Engineer: The target is a DUF6636 domain-containing protein from Bradyrhizobium.

Target sequence: MVCQFYTDNGQGVLRCDIMNMETRPRRPADCDLDYGHAFEMSAKGNAERICTGDTVMDPSLPVLAYGEVWRRAGFTCRSEQAGLTCFNAMQHGFSLARGKQELF

Starting minibinder: QDYRPIYEVDERVYKRYGDLYIRVDFADPNGKIEFAAYFKRRSLERMSDAEMQRLARRHLRLQRQRGAGFQVASPEDLQ

Computed backbone of the complex, before any changes:
Amino acid sequence: MVCQFYTDNGQGVLRCDIMNMETRPRRPADCDLDYGHAFEMSAKGNAERICTGDTVMDPSLPVLAYGEVWRRAGFTCRSEQAGLTCFNAMQHGFSLARGKQELF
Amino acid sequence: QDYRPIYEVDERVYKRYGDLYIRVDFADPNGKIEFAAYFKRRSLERMSDAEMQRLARRHLRLQRQRGAGFQVASPEDLQ
Repeated sequence: MVCQFYTDNGQGVLRCDIMNMETRPRRPADCDLDYGHAFEMSAKGNAERICTGDTVMDPSLPVLAYGEVWRRAGFTCRSEQAGLTCFNAMQHGFSLARGKQELF
Repeated sequence: QDYRPIYEVDERVYKRYGDLYIRVDFADPNGKIEFAAYFKRRSLERMSDAEMQRLARRHLRLQRQRGAGFQVASPEDLQ
């Protein structure tokens, strides 16, 4: 899993991609790109699975070890052996593992 | 501005994921590599040139605004 933080129109955004999944979700009819791997949330908005063909994979990024917490601009991510959980200050987020991806 | 995609083998990505993820270097009209991005091979096979240019411009804009990132060393991601 890889996450990148960026600013879009003055608002913080967290994008996370899962590189291996056991099952793929159904692609929506209005998605002409890839669907399933990419998750995104703004600092105050709901988390969502997005339609995109790119990834935010970057093999030069620092590793977030199991049990470590990453915080930036109101986002919090915790890496565990069971998976990665990220949320914003509004408590919206996602839990990502190879076997299950859940929005909250 | 249009970018010319150049398909590359990234040994780190290939060792971990094989050919499932392809590195694409994006060159400007003068041949200078402006940035690289990693695409799912299946997505590249389905994308039009116009879609590729739109994603390349979006990716470059977002890369210029990036603050920080991380990767997780999950056993699930390594296998």

Analyst: Every structure and outcome here is a computed prediction, plausible but unverified by measurement.

Engineer: Would you expect Asp10Ser and Phe39His to help this binder engage the target?

Analyst: No, they should hinder it greatly. Binder Phe39 originally rests against target Asp54, while Asp10 only grazes target Pro59. The new design has no reliable bound pose, so its contacts cannot explain the loss.

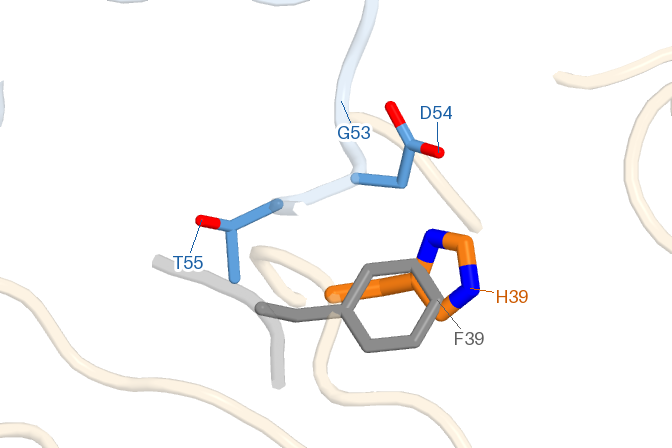
Phe39His near target Gly53, Asp54 and Thr55, with the old side chain gray, the new one orange and target residues blue. These views use one predicted model apiece and draw its polar contacts as dashes; a bond that most other predictions lack is treated as absent in the text.

Engineer: How does a design with Arg12His and Ala73His compare with the start?

Analyst: Its predicted affinity matches closely. Packing on target Pro59 and a hydrogen bond to target Tyr66 disappear, but new contacts, including a salt bridge from binder Arg61 to target Asp8, may compensate. The start remains the working design.

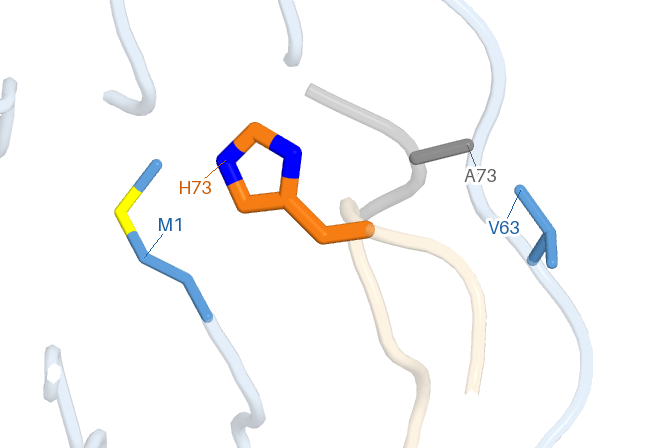
Ala73His near target Met1 and Val63.

Engineer: If the working design acquires Val72Trp and Ala73Val, which way does binding move?

Analyst: Probably nowhere. The larger tryptophan reaches target Tyr66, Ser79 and Glu80, and the valine touches target Val63. These extra loop contacts bring no clear predicted benefit, and neither replacement is kept.

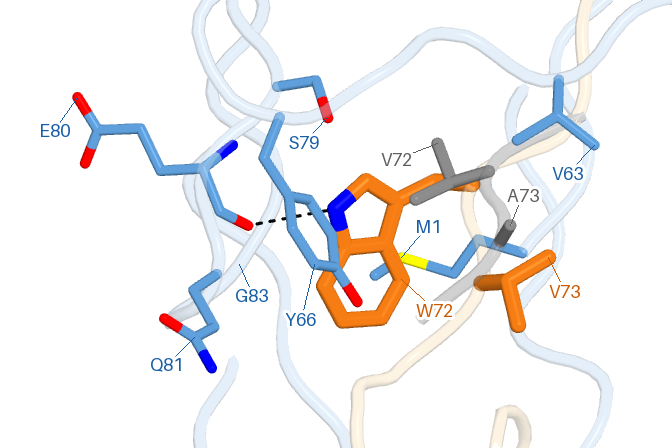
Val72Trp and Ala73Val among target Met1, Val63, Tyr66 and Ser79.

Engineer: Say we introduce Ser43Gln and Val72Ser. Gain, loss or no real change?

Analyst: A predicted gain, making this the working design. Binder Gln43 packs against target Asp34 and hydrogen-bonds to its backbone. Binder Ser72 gives up valine's contact with target Leu84, but its hydroxyl adds a bond to the backbone of target Met1. Either replacement could be responsible.

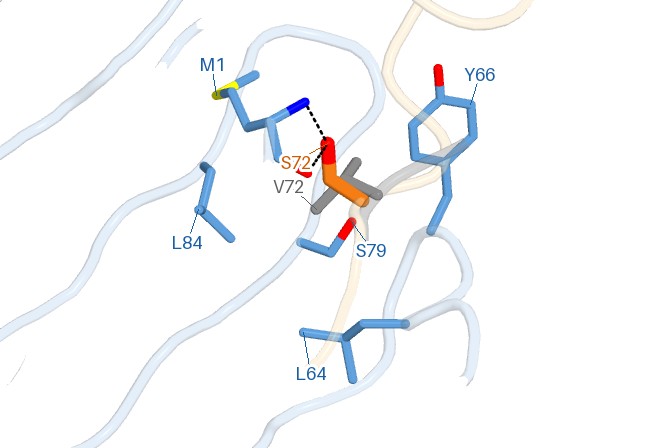
Val72Ser near target Met1, Tyr66 and Leu84.

Engineer: Assess whether His59Gln with Leu62Ile damages binding.

Analyst: It doesn't; predicted binding improves, and both are carried forward. In the binder's third helix, Gln59 keeps histidine's hydrogen bond to target Asp54 and adds one to the backbone of target Thr55. Its flexible amide may suit that polar spot, though isoleucine, which meets target Tyr6 as leucine does, could also contribute.

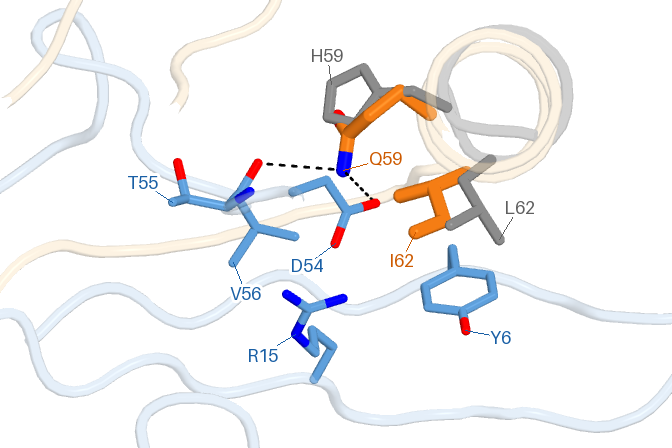
His59Gln and Leu62Ile beside target Tyr6, Asp54 and Thr55.

Engineer: Are Asp10Asn and Phe70Tyr likely to make the binder stickier?

Analyst: No, likely far less sticky. Both rings at binder position 70 sit among target Cys3, Leu64, Trp70, Cys77 and Leu84. Burying tyrosine's hydroxyl in that nonpolar pocket may be costly. Binder Asn10 makes no lasting contact, but losing the aspartate could matter too.

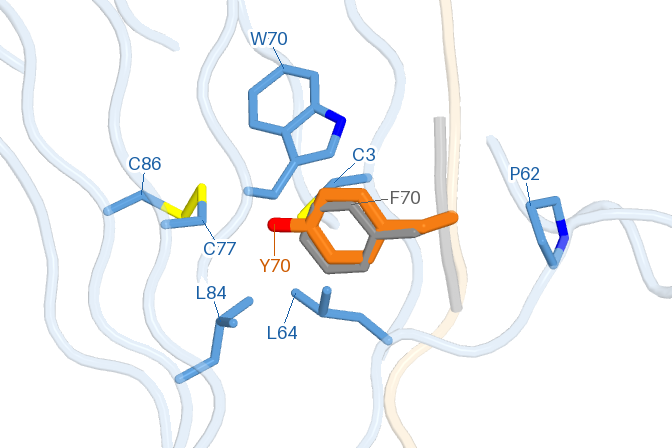
Phe70Tyr among target Cys3, Leu64, Trp70, Cys77 and Leu84.

Engineer: Would you expect Phe39His and Glu51Ser to help engagement?

Analyst: No, they should hinder it severely, leaving no dependable pose. Binder Glu51 no longer brings a negative charge near target Asp32, but the phenyl ring lying on target Gly53 and Asp54 is also gone. Both designs containing Phe39His lose their pose, which casts suspicion on the smaller, more polar ring.

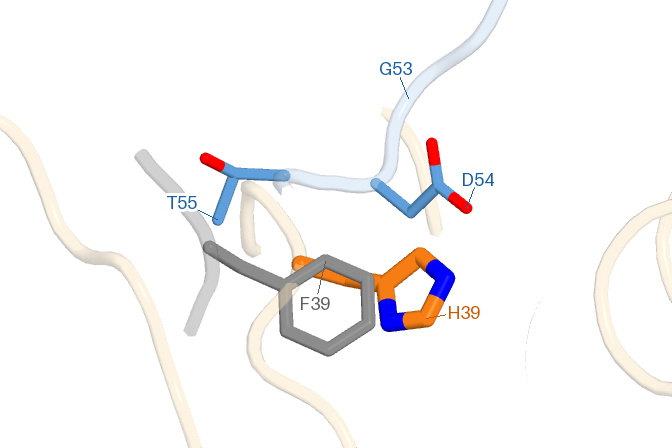
Phe39His beside target Gly53, Asp54 and Thr55.

Engineer: How does Lys40Met with Leu78Ser compare with the working design?

Analyst: Predicted affinity is about level, so neither is adopted. Methionine trades lysine's salt bridge with target Asp34 for packing on target Asp34 and His37, and removes a positive charge near target Arg24. These effects may cancel. Binder residue 78 loses its backbone bond to target Asn20.

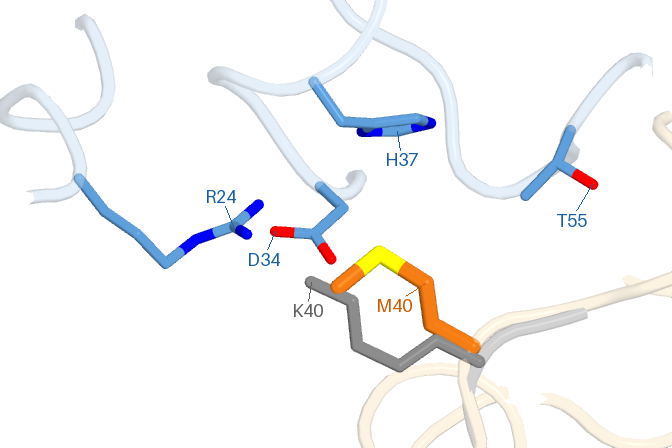
Lys40Met near target Arg24, Asp34 and His37.

Engineer: With Arg54Gln and Ile62Arg, which direction would binding move?

Analyst: Downward, most likely. Binder position 54 loses its salt bridge to target Asp32. Binder Arg62 gains one with target Asp54 but lies near target Arg15, where repulsion may offset the attraction.

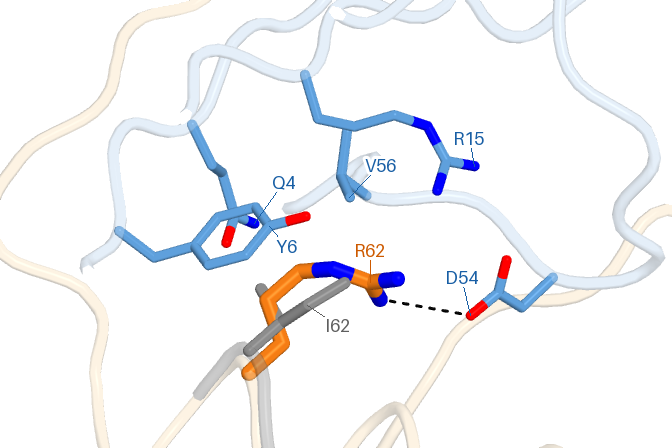
Ile62Arg among target Tyr6, Arg15, Asp54 and Val56.

Engineer: Say we put in Asp10His and Gly69Leu. Gain, loss or no change?

Analyst: A large predicted loss, with no trustworthy pose. Binder Gly69 lies in a strand paired with the target, just brushing target Cys3, Gln4, Leu61 and Trp70. Glycine has no side chain, and there may be no room for leucine's.

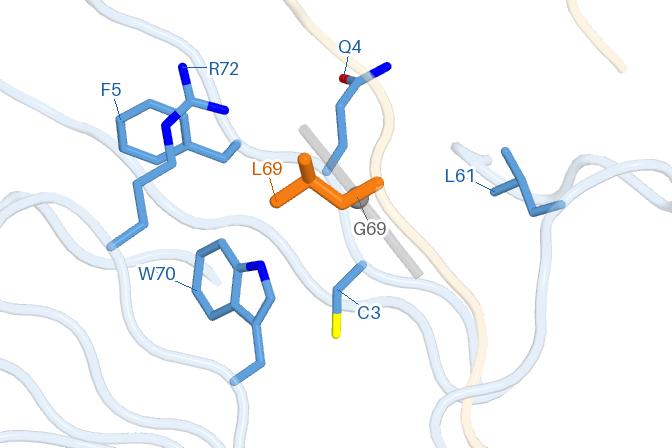
Gly69Leu near target Cys3, Gln4, Leu61 and Trp70.

Engineer: Assess whether Arg66Asn with Gln79His damages binding.

Analyst: It does; predicted binding suffers. Short, neutral asparagine cannot keep arginine's salt bridge to target Asp58, and neighboring binder Gln65 loses its backbone pairing with target Thr7. The binder's last residue also loses a bond to target Asn20, so the cause may be shared.

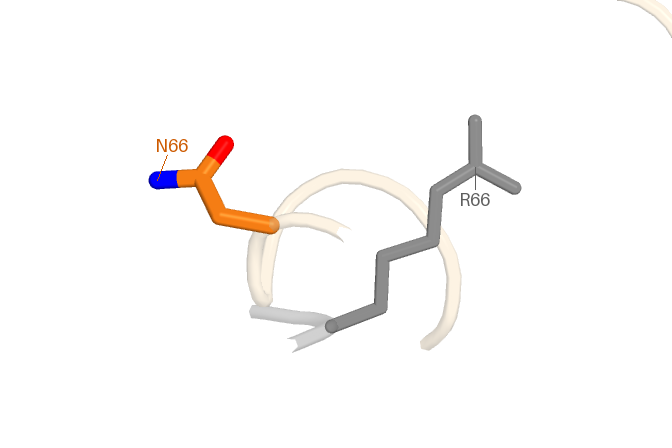
Arg66Asn with the old binder laid onto the new pose, and no target residue close enough to draw.

Engineer: Are Gln59Trp and Leu78Phe likely to make the binder stickier?

Analyst: No, likely less sticky. Tryptophan still bonds to target Asp54 and reaches target Val56, but lacks glutamine's bond to the backbone of target Thr55. Binder residue 78 also lets go of target Asn20. Added bulk seems a poor substitute for these polar contacts.

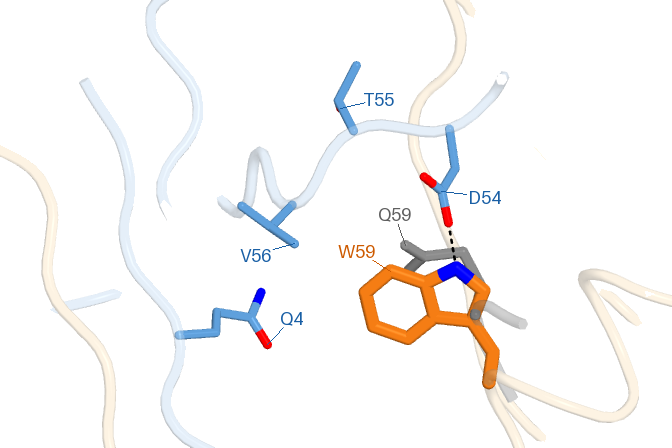
Gln59Trp beside target Asp54, Thr55 and Val56.

Engineer: Would you expect Tyr38Trp and Arg66Leu to help?

Analyst: No, they should hinder engagement greatly. Binder Trp38 still lies against target Met57 and Pro59 but loses a hydrogen bond to target Thr55. Leucine, like asparagine earlier, forfeits the bridge to target Asp58 and the nearby pairing with target Thr7, suggesting that arginine helps anchor this loop.

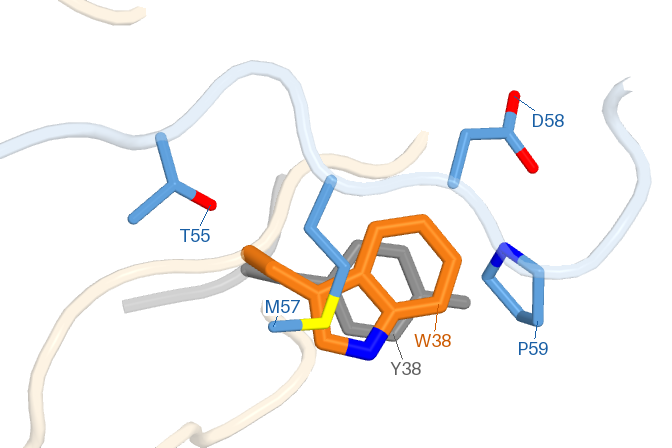
Tyr38Trp near target Thr55, Met57 and Pro59.

Engineer: How does Glu51Gln with Leu78Lys compare in affinity?

Analyst: It is predicted to outperform the working design, and takes its place. Binder Glu51 puts a negative charge near target Asp32, whereas neutral glutamine bonds to that residue's backbone and rests on target Leu33. Binder Lys78 loses the bond to target Asn20 and finds no stable partner. Relief of repulsion is thus a plausible explanation, though it is not isolated.

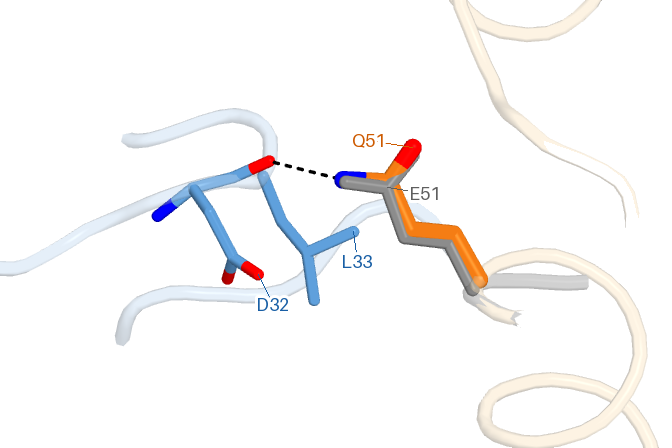
Glu51Gln beside target Asp32 and Leu33.

Engineer: If this working design acquires Asp10Met and Gly69Leu, where does binding go?

Analyst: Sharply downward, most likely, with no credible pose. Leucine may again crowd the strand against target Cys3 and Gln4. However, every design replacing binder Asp10 fares very badly, which its faint contact with target Pro59 does not explain, so the blame stays uncertain.

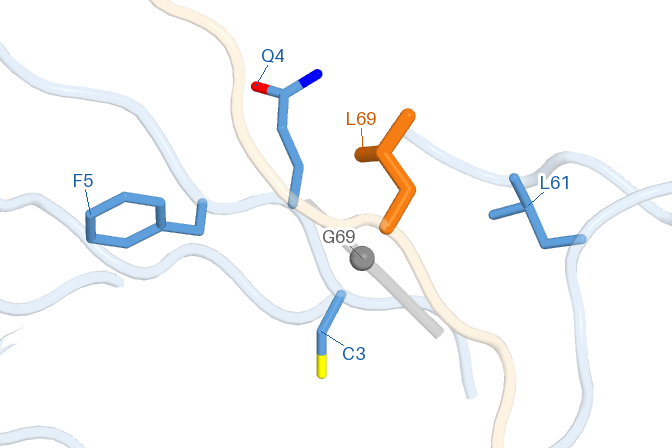
Gly69Leu near target Cys3, Gln4, Phe5 and Leu61.

Engineer: Say we introduce Leu55Ile and Lys78Phe. Gain, loss or neither?

Analyst: A predicted loss. Isoleucine keeps leucine's contacts with target Leu33 and Asp54 but misses target Gly53, and binder Arg58 loses its bridge to target Asp54. Branching closer to the backbone may fit this helix site less well. Neither side chain at binder position 78 holds the target steadily.

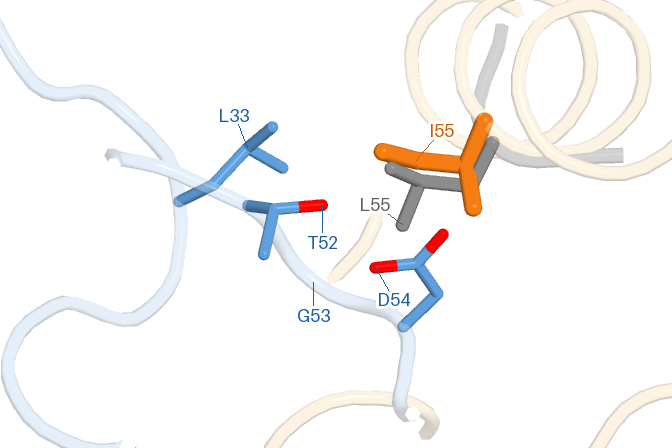
Leu55Ile beside target Leu33, Gly53 and Asp54.

Engineer: Assess whether Lys40Tyr with Leu55Lys damages binding.

Analyst: It does; predicted binding suffers badly. Binder Lys55 touches only target Gly53, and its charge probably suits target Leu33 poorly. Binder Tyr40 exchanges the bridge to target Asp34 for contacts with target Met19 and Arg24, while binder Tyr17 and Tyr21 each lose an interaction with that methionine.

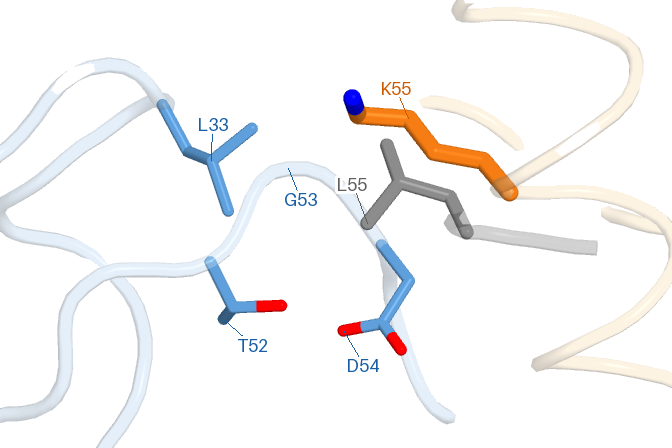
Leu55Lys near target Leu33, Gly53 and Asp54.

Engineer: Are Gln43Ala and Arg61Lys likely to make it stickier?

Analyst: No, likely unchanged, and neither is kept. Alanine scarcely reaches target Asp34 and Gly53, where glutamine packs, and binder Lys40 loses its salt bridge. A new bridge from binder Lys61 to target Asp8 may make up the difference.

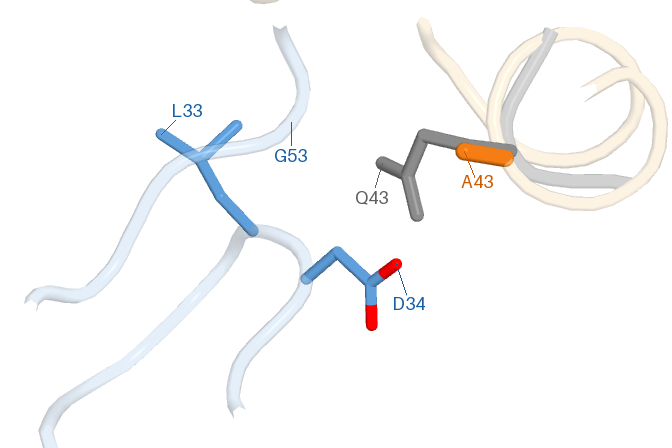
Gln43Ala near target Leu33, Asp34 and Gly53.

Engineer: Would you expect Arg66Tyr and Gln71Leu to help engagement?

Analyst: No, they should hinder it. Tyrosine lies against target Gln4 and Tyr6 but gives up the bridge to target Asp58. Leucine preserves the strand pairing and packs more widely, yet cannot make glutamine's side-chain bonds to the backbone of target Pro59 and Leu61. Again, packing apparently fails to repay lost polar contacts.

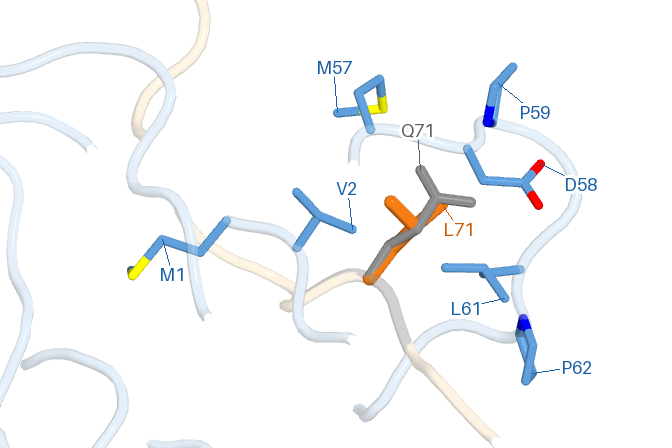
Gln71Leu among target Val2, Met57, Pro59 and Leu61.

Engineer: Which design is best overall?

Analyst: The one carrying Ser43Gln, Glu51Gln, His59Gln, Leu62Ile, Val72Ser and Leu78Lys. It is predicted to bind far better than the start, with a confidently modelled interface.

Final sequence: QDYRPIYEVDERVYKRYGDLYIRVDFADPNGKIEFAAYFKRRQLERMSDAQMQRLARRQLRIQRQRGAGFQSASPEDKQ

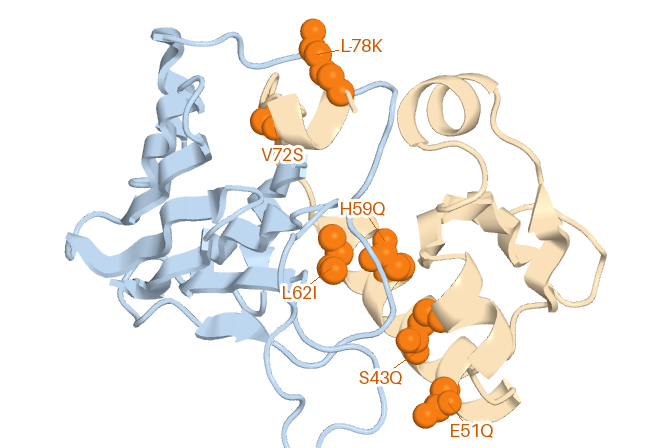
The whole final complex, with the target pale blue, the binder pale orange and side chains that differ from the start as orange spheres.

Engineer: What does this target want from a binder?

Analyst: The predictions favor backbone pairing from binder residues 65 to 73 with the target's N-terminal stretch and target Pro62 and Leu64. Here the binder seems best served by Arg66 for its charge, Gly69 for its small size, Phe70 for the nonpolar pocket, and Gln71 and Ser72 for side-chain bonds to the target's backbone.

Elsewhere, binder Tyr17, Tyr21 and Tyr38 cover target Met57, while hydrophobic binder Phe39 and Leu55 lie over target Gly53 and Asp54. The favored designs put neutral amides at binder positions 51 and 59, and keep binder Arg54 and Arg58 opposite target carboxylates. Binder positions 43 and 73 appear more tolerant.

The predictions argue against crowding the paired strand, adding polarity at hydrophobic sites, placing like charges together, or replacing binder Asp10. Because the replacements come in pairs, each single-position preference remains an inference.